# Designing a nanobody against an ASCH domain-containing protein

Target sequence: MTDHQSLPRAEFGFPGPLRDRLVAAVLSGAKTTTTSLAVGYRVAGEPLPQVGGRSVLVDSAERPLAVLETVEVRVLPLGHVELAHAVDEGEGHATLAAWRADHEAFWHSPELRASLGDPEFTVDDGTEVVTERFRVERRL

Starting nanobody, numbered sequentially along the chain: EVQLVESGGGLVQAGGSLRLSCAASGSIRGLNFMGWYRQAPGKQRVVVASIFGRSSINYSNSVKGRFTISRDNAKNTVYLQMNSLKPEDTAVYYCWLIRSRLDRYWGQGTQVTVSS

Predicted starting complex, target first:
């Protein structure tokens, strides 16, 4: 039981309805992937996620619910992201175009551009993204 | 139900200083994107300072060298220290916090007025 106390926390959103929905999606298996910009890791000074990495999923009351394990990490061009990956993000996208539009709206936001230090930042099919697949290793 | 509450605005003479605070109702530790933007009357908002992750801090050219953004994770608070204020800095200042694409929050704003 206490071995998970040393793991980083997998906090999906702030506590509240969004966290409740994302936690439910992870526990049900509807959400098993995520996508982020590769440049974000470099600018933030953070290491890429690693296969075998573990984290603790917490609910809105900050109670540990599950240990998540990263089972796949890829760095690939945005144009190579497959529909199956986009569906597995658990947000109800039926097409890559819809998935892409939602992500580009965020990636081109003033806040993200300022955080990257590039007010004209744009993505295209050659832009590198980091995809992760994870699983619920055990429930707590 | 996340709340961001700004404070510390007010009226100050040119050359003066103010420190803005933005208290979050939840933890700000980790890889959060956070920052400040301002909006003057009749103008579009402009991001003036941002923190991204542990080490990336950016400022707009108009405030670089005068403003300093910082964070206190124990208090879940983001600060903006504003020195050498100019009348052009007059605006409503808003803090923002982004954990992810789906998880974005903005405060209600605090007025800063710099008189000549």
């Amino acid at each position: 039981m206490t071995d998970h106390q040393s793991l980083p926390r997998a906090e999906f959103g702030f506590p509240g309805p969004l966290r409740d929905r994302l936690v439910a999606a992870v526990l049900s298996g509807a959400k098993t992937t995520t996508t982020s910009l590769a440049v974000g890791y470099r600018v933030a000074g953070e290491p890429l996620p690693q296969v075998g990495g573990r984290s603790v999923l917490v609910d809105s009351a900050e109670r540990p619910l599950a240990v998540l394990e990263t089972v796949e990490v890829r760095v690939l061009p945005l144009g190579h992201v497959e529909l199956a990956h986009a569906v597995d993000e658990g947000e109800g996208h039926a097409t890559l175009a819809a998935w892409r539009a939602d992500h580009e709206a965020f990636w081109h936001s003033p806040e993200l551009r300022a955080s990257l230090g590039d007010p004209e930042f744009t993505v295209d099919d050659g832009t590198e993204v980091v995809t992760e697949r994870f699983r619920v290793e055990r429930r707590l | 139900e996340v709340q961001l509450v700004e404070s510390g605005g007010g009226l100050v003479q040119a050359g003066g200083s103010l420190r803005l605070s933005c208290a979050a109702s939840g933890s700000i530790r980790g890889l959060n994107f956070m920052g400040w933007y301002r909006q003057a009357p009749g103008k579009q908002r402009v991001v003036v300072a941002s923190i991204f992750g542990r080490s990336s801090i950016n400022y707009s050219n108009s405030v670089k060298g005068r403003f300093t953004i910082s964070r206190d994770n124990a208090k879940n608070t983001v600060y903006l220290q504003m020195n050498s204020l100019k009348p052009e800095d007059t605006a409503v200042y808003y803090c923002w916090l982004i954990r992810s694409r789906l998880d974005r929050y903005w405060g209600q704003g605090t007025q800063v007025t710099v008189s000549s």

All structures and effects here are computed, not measured, and come from comparing predicted interfaces.

## CDR1 and the neighbouring loops

Problem: Claim: the G30N design is a better predicted binder than the starting nanobody. Agree or disagree?

Solution: Agree; it is predicted to bind far better and becomes the incumbent. In CDR1, G30 has no steady contact, whereas N30 touches and hydrogen-bonds to target E46. Binder A24, S27 and L31 also gain contacts, although F52 loses some. A side chain here may help seat the whole loop.

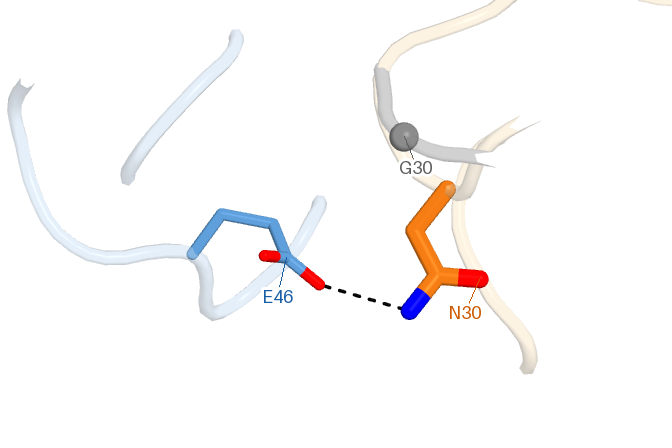
G30N beside target E46, with the old binder laid onto the new pose: old side chain gray, new orange, target residues blue. Dashes in these pictures mark polar contacts in a single prediction; only those that persist from model to model count as bonds in the text.

Problem: Does R29G/N30M/Y105L bind more tightly or more loosely than the incumbent?

Solution: Far more loosely, by prediction, with no reliable placement on the target. In the incumbent, R29 only grazes target R9, N30 bonds to target E46, and CDR3's Y105 lies against target F14, hydrogen-bonding to its backbone. Methionine and leucine side chains cannot make such bonds, but no swap is tested alone.

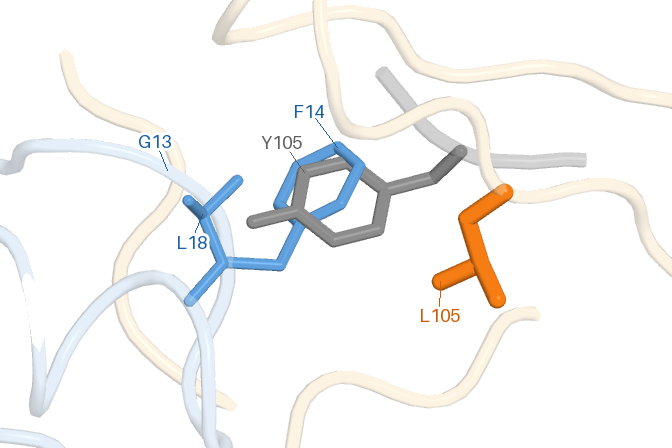
Y105L near target G13, F14 and L18.

Problem: Is S50T/R99I going to bind worse?

Solution: Yes, it is predicted to be far worse. In CDR2, T50 touches target A114 and S115 but lacks serine's hydrogen bond to the A114 backbone. In CDR3, I99 rests on target G13 and F14 without arginine's bonds to the E11 and G13 backbone. Either polar loss could matter, and CDR1 sheds contacts too.

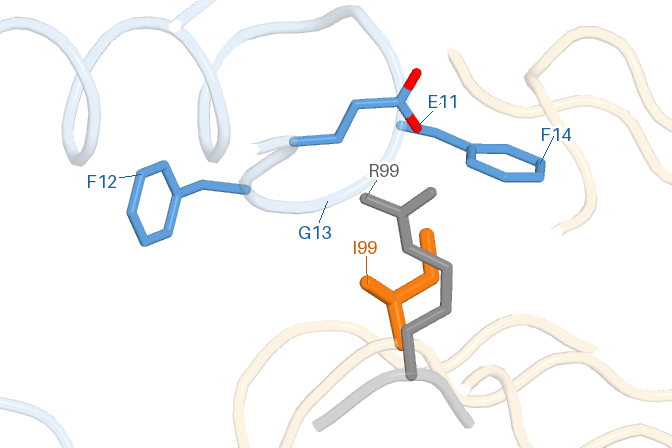
R99I near target E11, F12, G13 and F14.

## The CDR2 and CDR3 surfaces

Problem: Claim: F52L binds better than the incumbent. Agree or disagree?

Solution: Disagree; the predicted binding is worse. CDR2's F52 covers target G40, V43 and A44, while leucine reaches only V43 and A44. A broad ring probably fills this patch of small residues better.

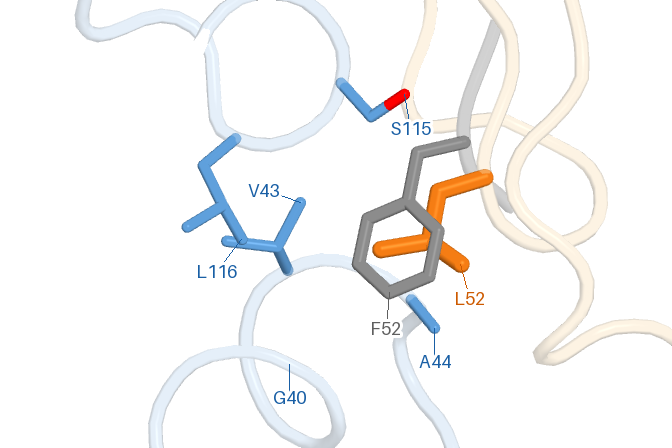
F52L near target G40, V43, A44, S115 and L116.

Problem: Does R101P/L102S tighten or loosen binding?

Solution: It tightens predicted binding and becomes the incumbent. In CDR3, P101 keeps arginine's packing against target D102, H103 and F106, while giving up salt bridges to E89 and E91 and a hydrogen bond to H103. Binder S102 hydrogen-bonds to target E91, which leucine only touched. Proline may stiffen the loop and a hydroxyl suits an acidic neighbour, but their shares are unknown.

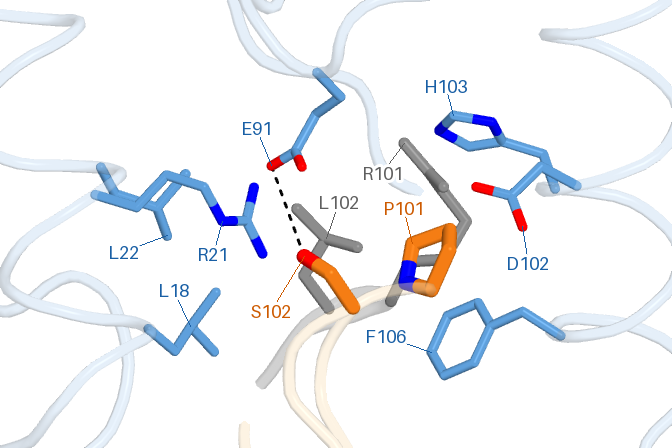
R101P/L102S near target L18, E91, D102, H103 and F106.

Problem: Is N30D/L31P/S102T going to bind worse?

Solution: Yes, far worse in the prediction, which finds no dependable pose. In the incumbent, N30 bonds to target E46, L31 lies against target Y41 and E46, and S102 bonds to target E91. Aspartate might repel E46, proline might distort CDR1, and threonine might crowd CDR3; the causes cannot be separated.

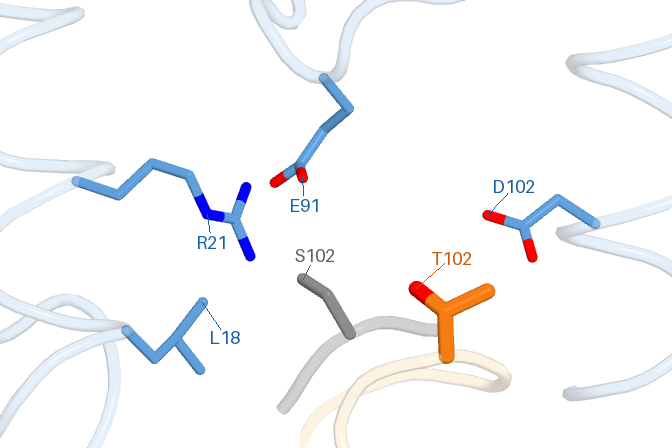
S102T near target L18, R21, E91 and D102, with the variant laid onto the earlier pose.

Problem: Claim: N32D/F33Y/I98F binds better than the incumbent. Agree or disagree?

Solution: Agree; it is predicted to bind better and takes over as incumbent. CDR1's position 32 has no steady contact either way. Y33 keeps phenylalanine's contacts with target L112 and S115 and adds F106. CDR3's F98 meets target F106, E111 and L112, as isoleucine did. Fuller coverage of this largely hydrophobic patch may outweigh contacts lost by binder N58 and R99, though no single swap earns the credit.

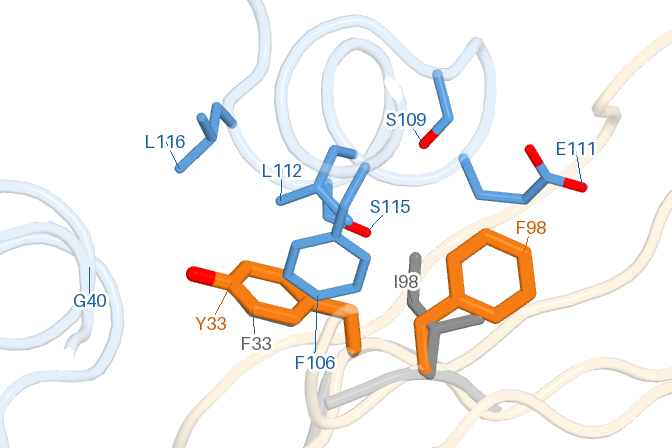
F33Y/I98F near target F106, E111, L112 and S115.

Problem: Does R54Y bind more tightly or more loosely?

Solution: Far more loosely, the prediction says. CDR2's R54 forms a salt bridge with target E46 and hydrogen bonds to the backbone of A44 and G45. Y54 holds no steady contact, and the pose shifts. The positive charge probably helps anchor CDR2 at this acidic loop.

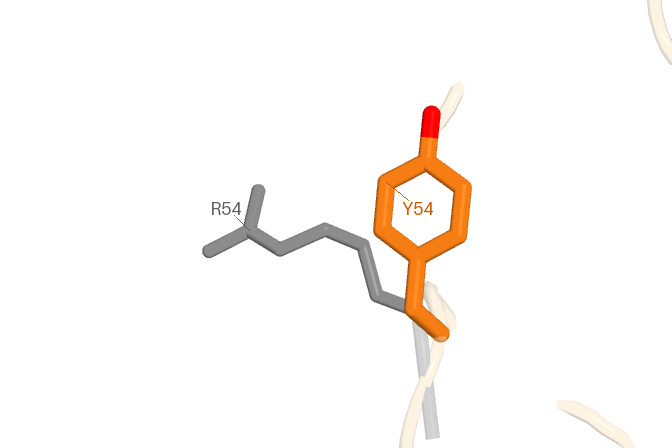
R54Y, with the old binder laid onto the new pose and no target residue close enough to draw.

## Around the aromatic contacts

Problem: Is Y33E/Y105N going to bind worse?

Solution: Yes, it is expected to bind far worse, and its placement is uncertain. The swaps remove the Y33 ring from target F106, L112 and S115, and the Y105 ring from target F14. Smaller polar side chains probably suit these hydrophobic surfaces poorly, though either swap could be responsible.

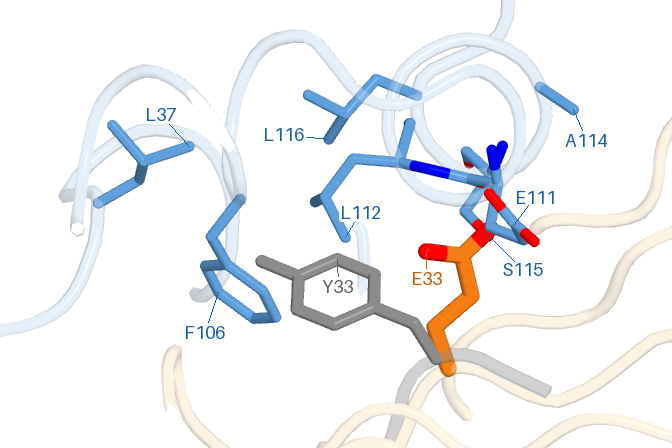
Y33E near target F106, E111, L112 and S115, with the variant laid onto the earlier pose.

Problem: Claim: F52Y binds better than the incumbent. Agree or disagree?

Solution: Disagree; it is predicted to be about equal, so the incumbent stays. Tyrosine preserves CDR2's packing on target G40, V43 and A44 and adds a hydrogen bond to the G40 backbone. Given the leucine result, the ring seems to matter more than the extra bond.

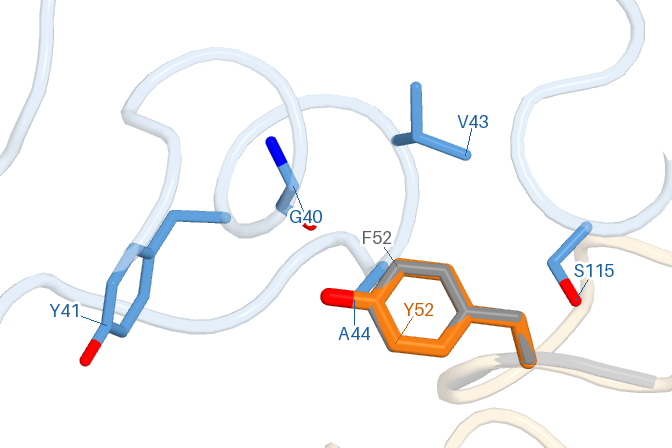
F52Y near target G40, V43 and A44.

Problem: Does F98L/P101K tighten or loosen binding?

Solution: It greatly loosens predicted binding, leaving no trustworthy pose. In the incumbent's CDR3, F98 contacts target F106, E111 and L112, while P101 contacts target D102, H103 and F106. Changing both may disturb the loop's fit. Earlier designs dock with I98 and R101, so ring loss or positive charge alone is an incomplete explanation.

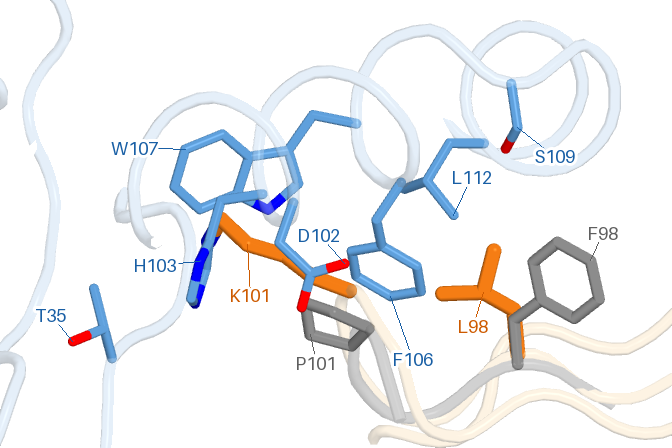
F98L/P101K near target D102, H103, F106 and L112, with the variant laid onto the earlier pose.

Problem: Is G26W going to bind worse?

Solution: Yes, the modelled binding is worse. CDR1's G26 only brushes target F14 and P15. Tryptophan packs against both, but binder Q3, L4 and A24 lose their hold on F14. The bulky ring appears to displace useful contacts, and gains in CDR2 do not compensate.

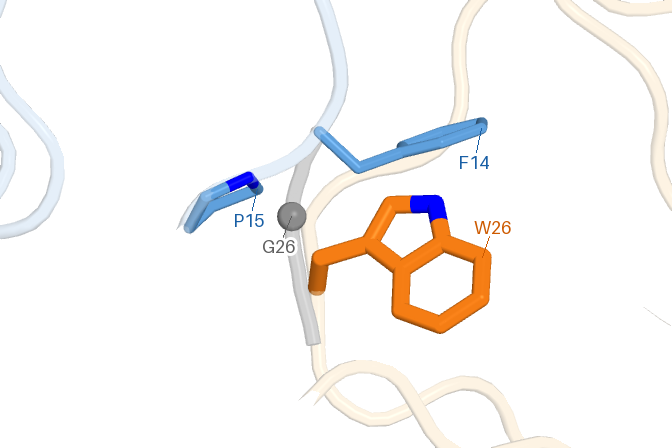
G26W beside target F14 and P15.

## Across the three loops

Problem: Claim: N30T binds better than the incumbent. Agree or disagree?

Solution: Disagree; the prediction is about equal, and N30 stays. Threonine still touches target E46 but loses the hydrogen bond. This suggests that the earlier gain over glycine owes more to packing or CDR1 shape than to that bond.

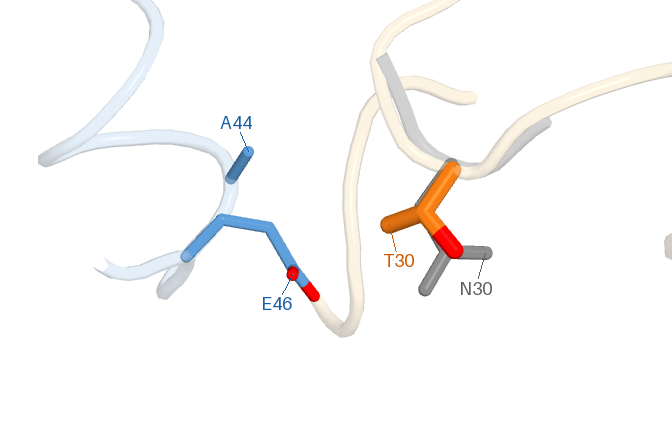
N30T near target A44 and E46.

Problem: Does F98I bind more tightly or more loosely?

Solution: Neither; it is predicted to bind about as well, and F98 stays. Both side chains meet target F106, E111 and L112. Binder N58 regains a bond to the target's S115 backbone, while Y33 loses target F106. This reversal suggests that the gain from N32D/F33Y/I98F comes mainly from one or both CDR1 swaps.

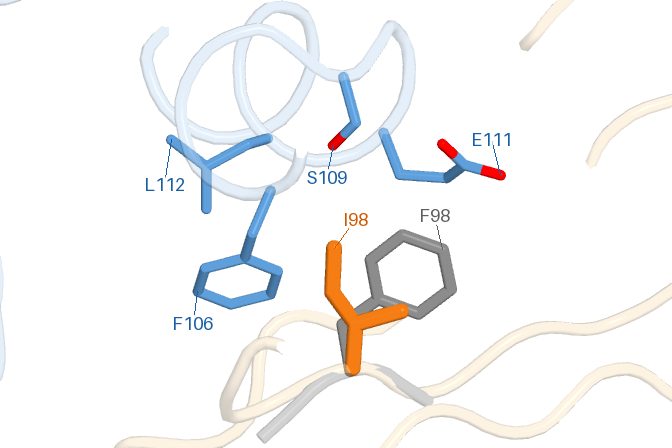
F98I near target F106, S109, E111 and L112.

Problem: Is F52Y/L97V/D103Q going to bind worse?

Solution: Yes, far worse by prediction. In CDR3, V97 loses leucine's contact with target F14, and Q103 loses aspartate's contact with target L18 and bond to the G13 backbone. Y52 leaves its usual patch for target L48 and V75, suggesting a changed docking. Since F52Y alone is neutral, suspicion falls on the CDR3 swaps or the combination.

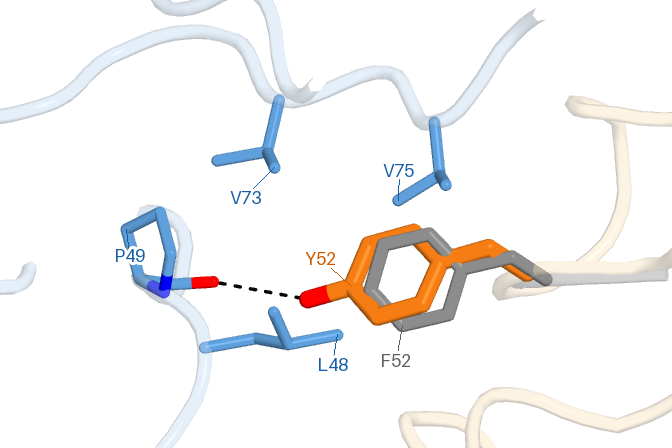
F52Y near target L48, P49, V73 and V75, with the old binder laid onto the new pose.

Problem: Claim: S100K binds better than the incumbent. Agree or disagree?

Solution: Disagree; predicted binding is about equal, so S100 stays. This CDR3 serine only skims target F106, whereas lysine hydrogen-bonds to target T34, S36 and the T35 backbone. Meanwhile, binder Y33 loses target F106 and P101 loses target D102, which may cancel the gain.

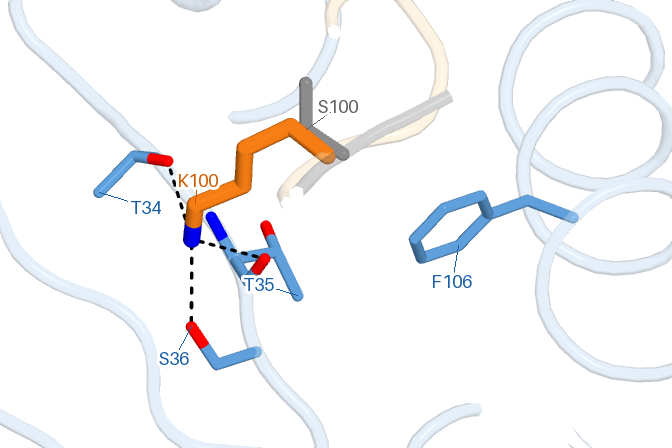
S100K near target T34, T35, S36 and F106.

## What the target wants

The best design carries G30N/N32D/F33Y/I98F/R101P/L102S. It is predicted to bind far better than the start, with a confidently modelled interface.

Its sequence: EVQLVESGGGLVQAGGSLRLSCAASGSIRNLDYMGWYRQAPGKQRVVVASIFGRSSINYSNSVKGRFTISRDNAKNTVYLQMNSLKPEDTAVYYCWLFRSPSDRYWGQGTQVTVSS

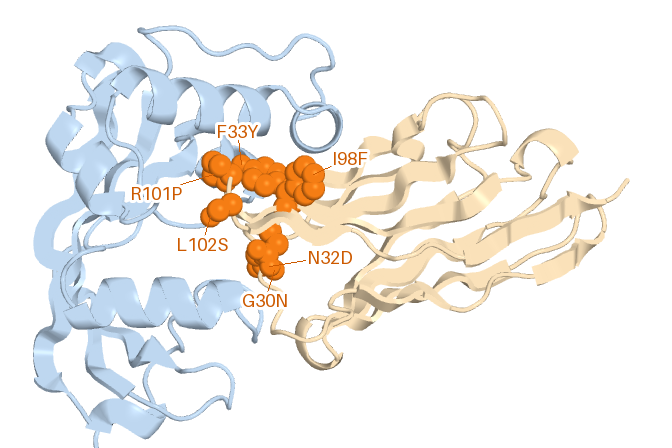
The final complex, with the target pale blue, the binder pale orange and side chains that differ from the start as orange spheres.

Near the target's G40–E46 stretch, the predictions favor asparagine or threonine at binder position 30, an aromatic ring at 52 and arginine at 54. Around target F106 and L112, they favor tyrosine at binder 33 and phenylalanine or isoleucine at 98, with the P101/S102 pair reaching toward target E91. Target F14 is held by binder Q3, L4, A24, L97 and Y105, while framework R45 and W106 bond to target E111; these contacts are worth preserving, though their individual value is untested.

The predictions disfavor tryptophan at binder 26, leucine at 52 and tyrosine at 54. Swaps at binder 50, 97, 99, 103 and 105 deserve caution, although they fare badly only in combinations here. An added hydrogen bond is no guarantee of a predicted gain.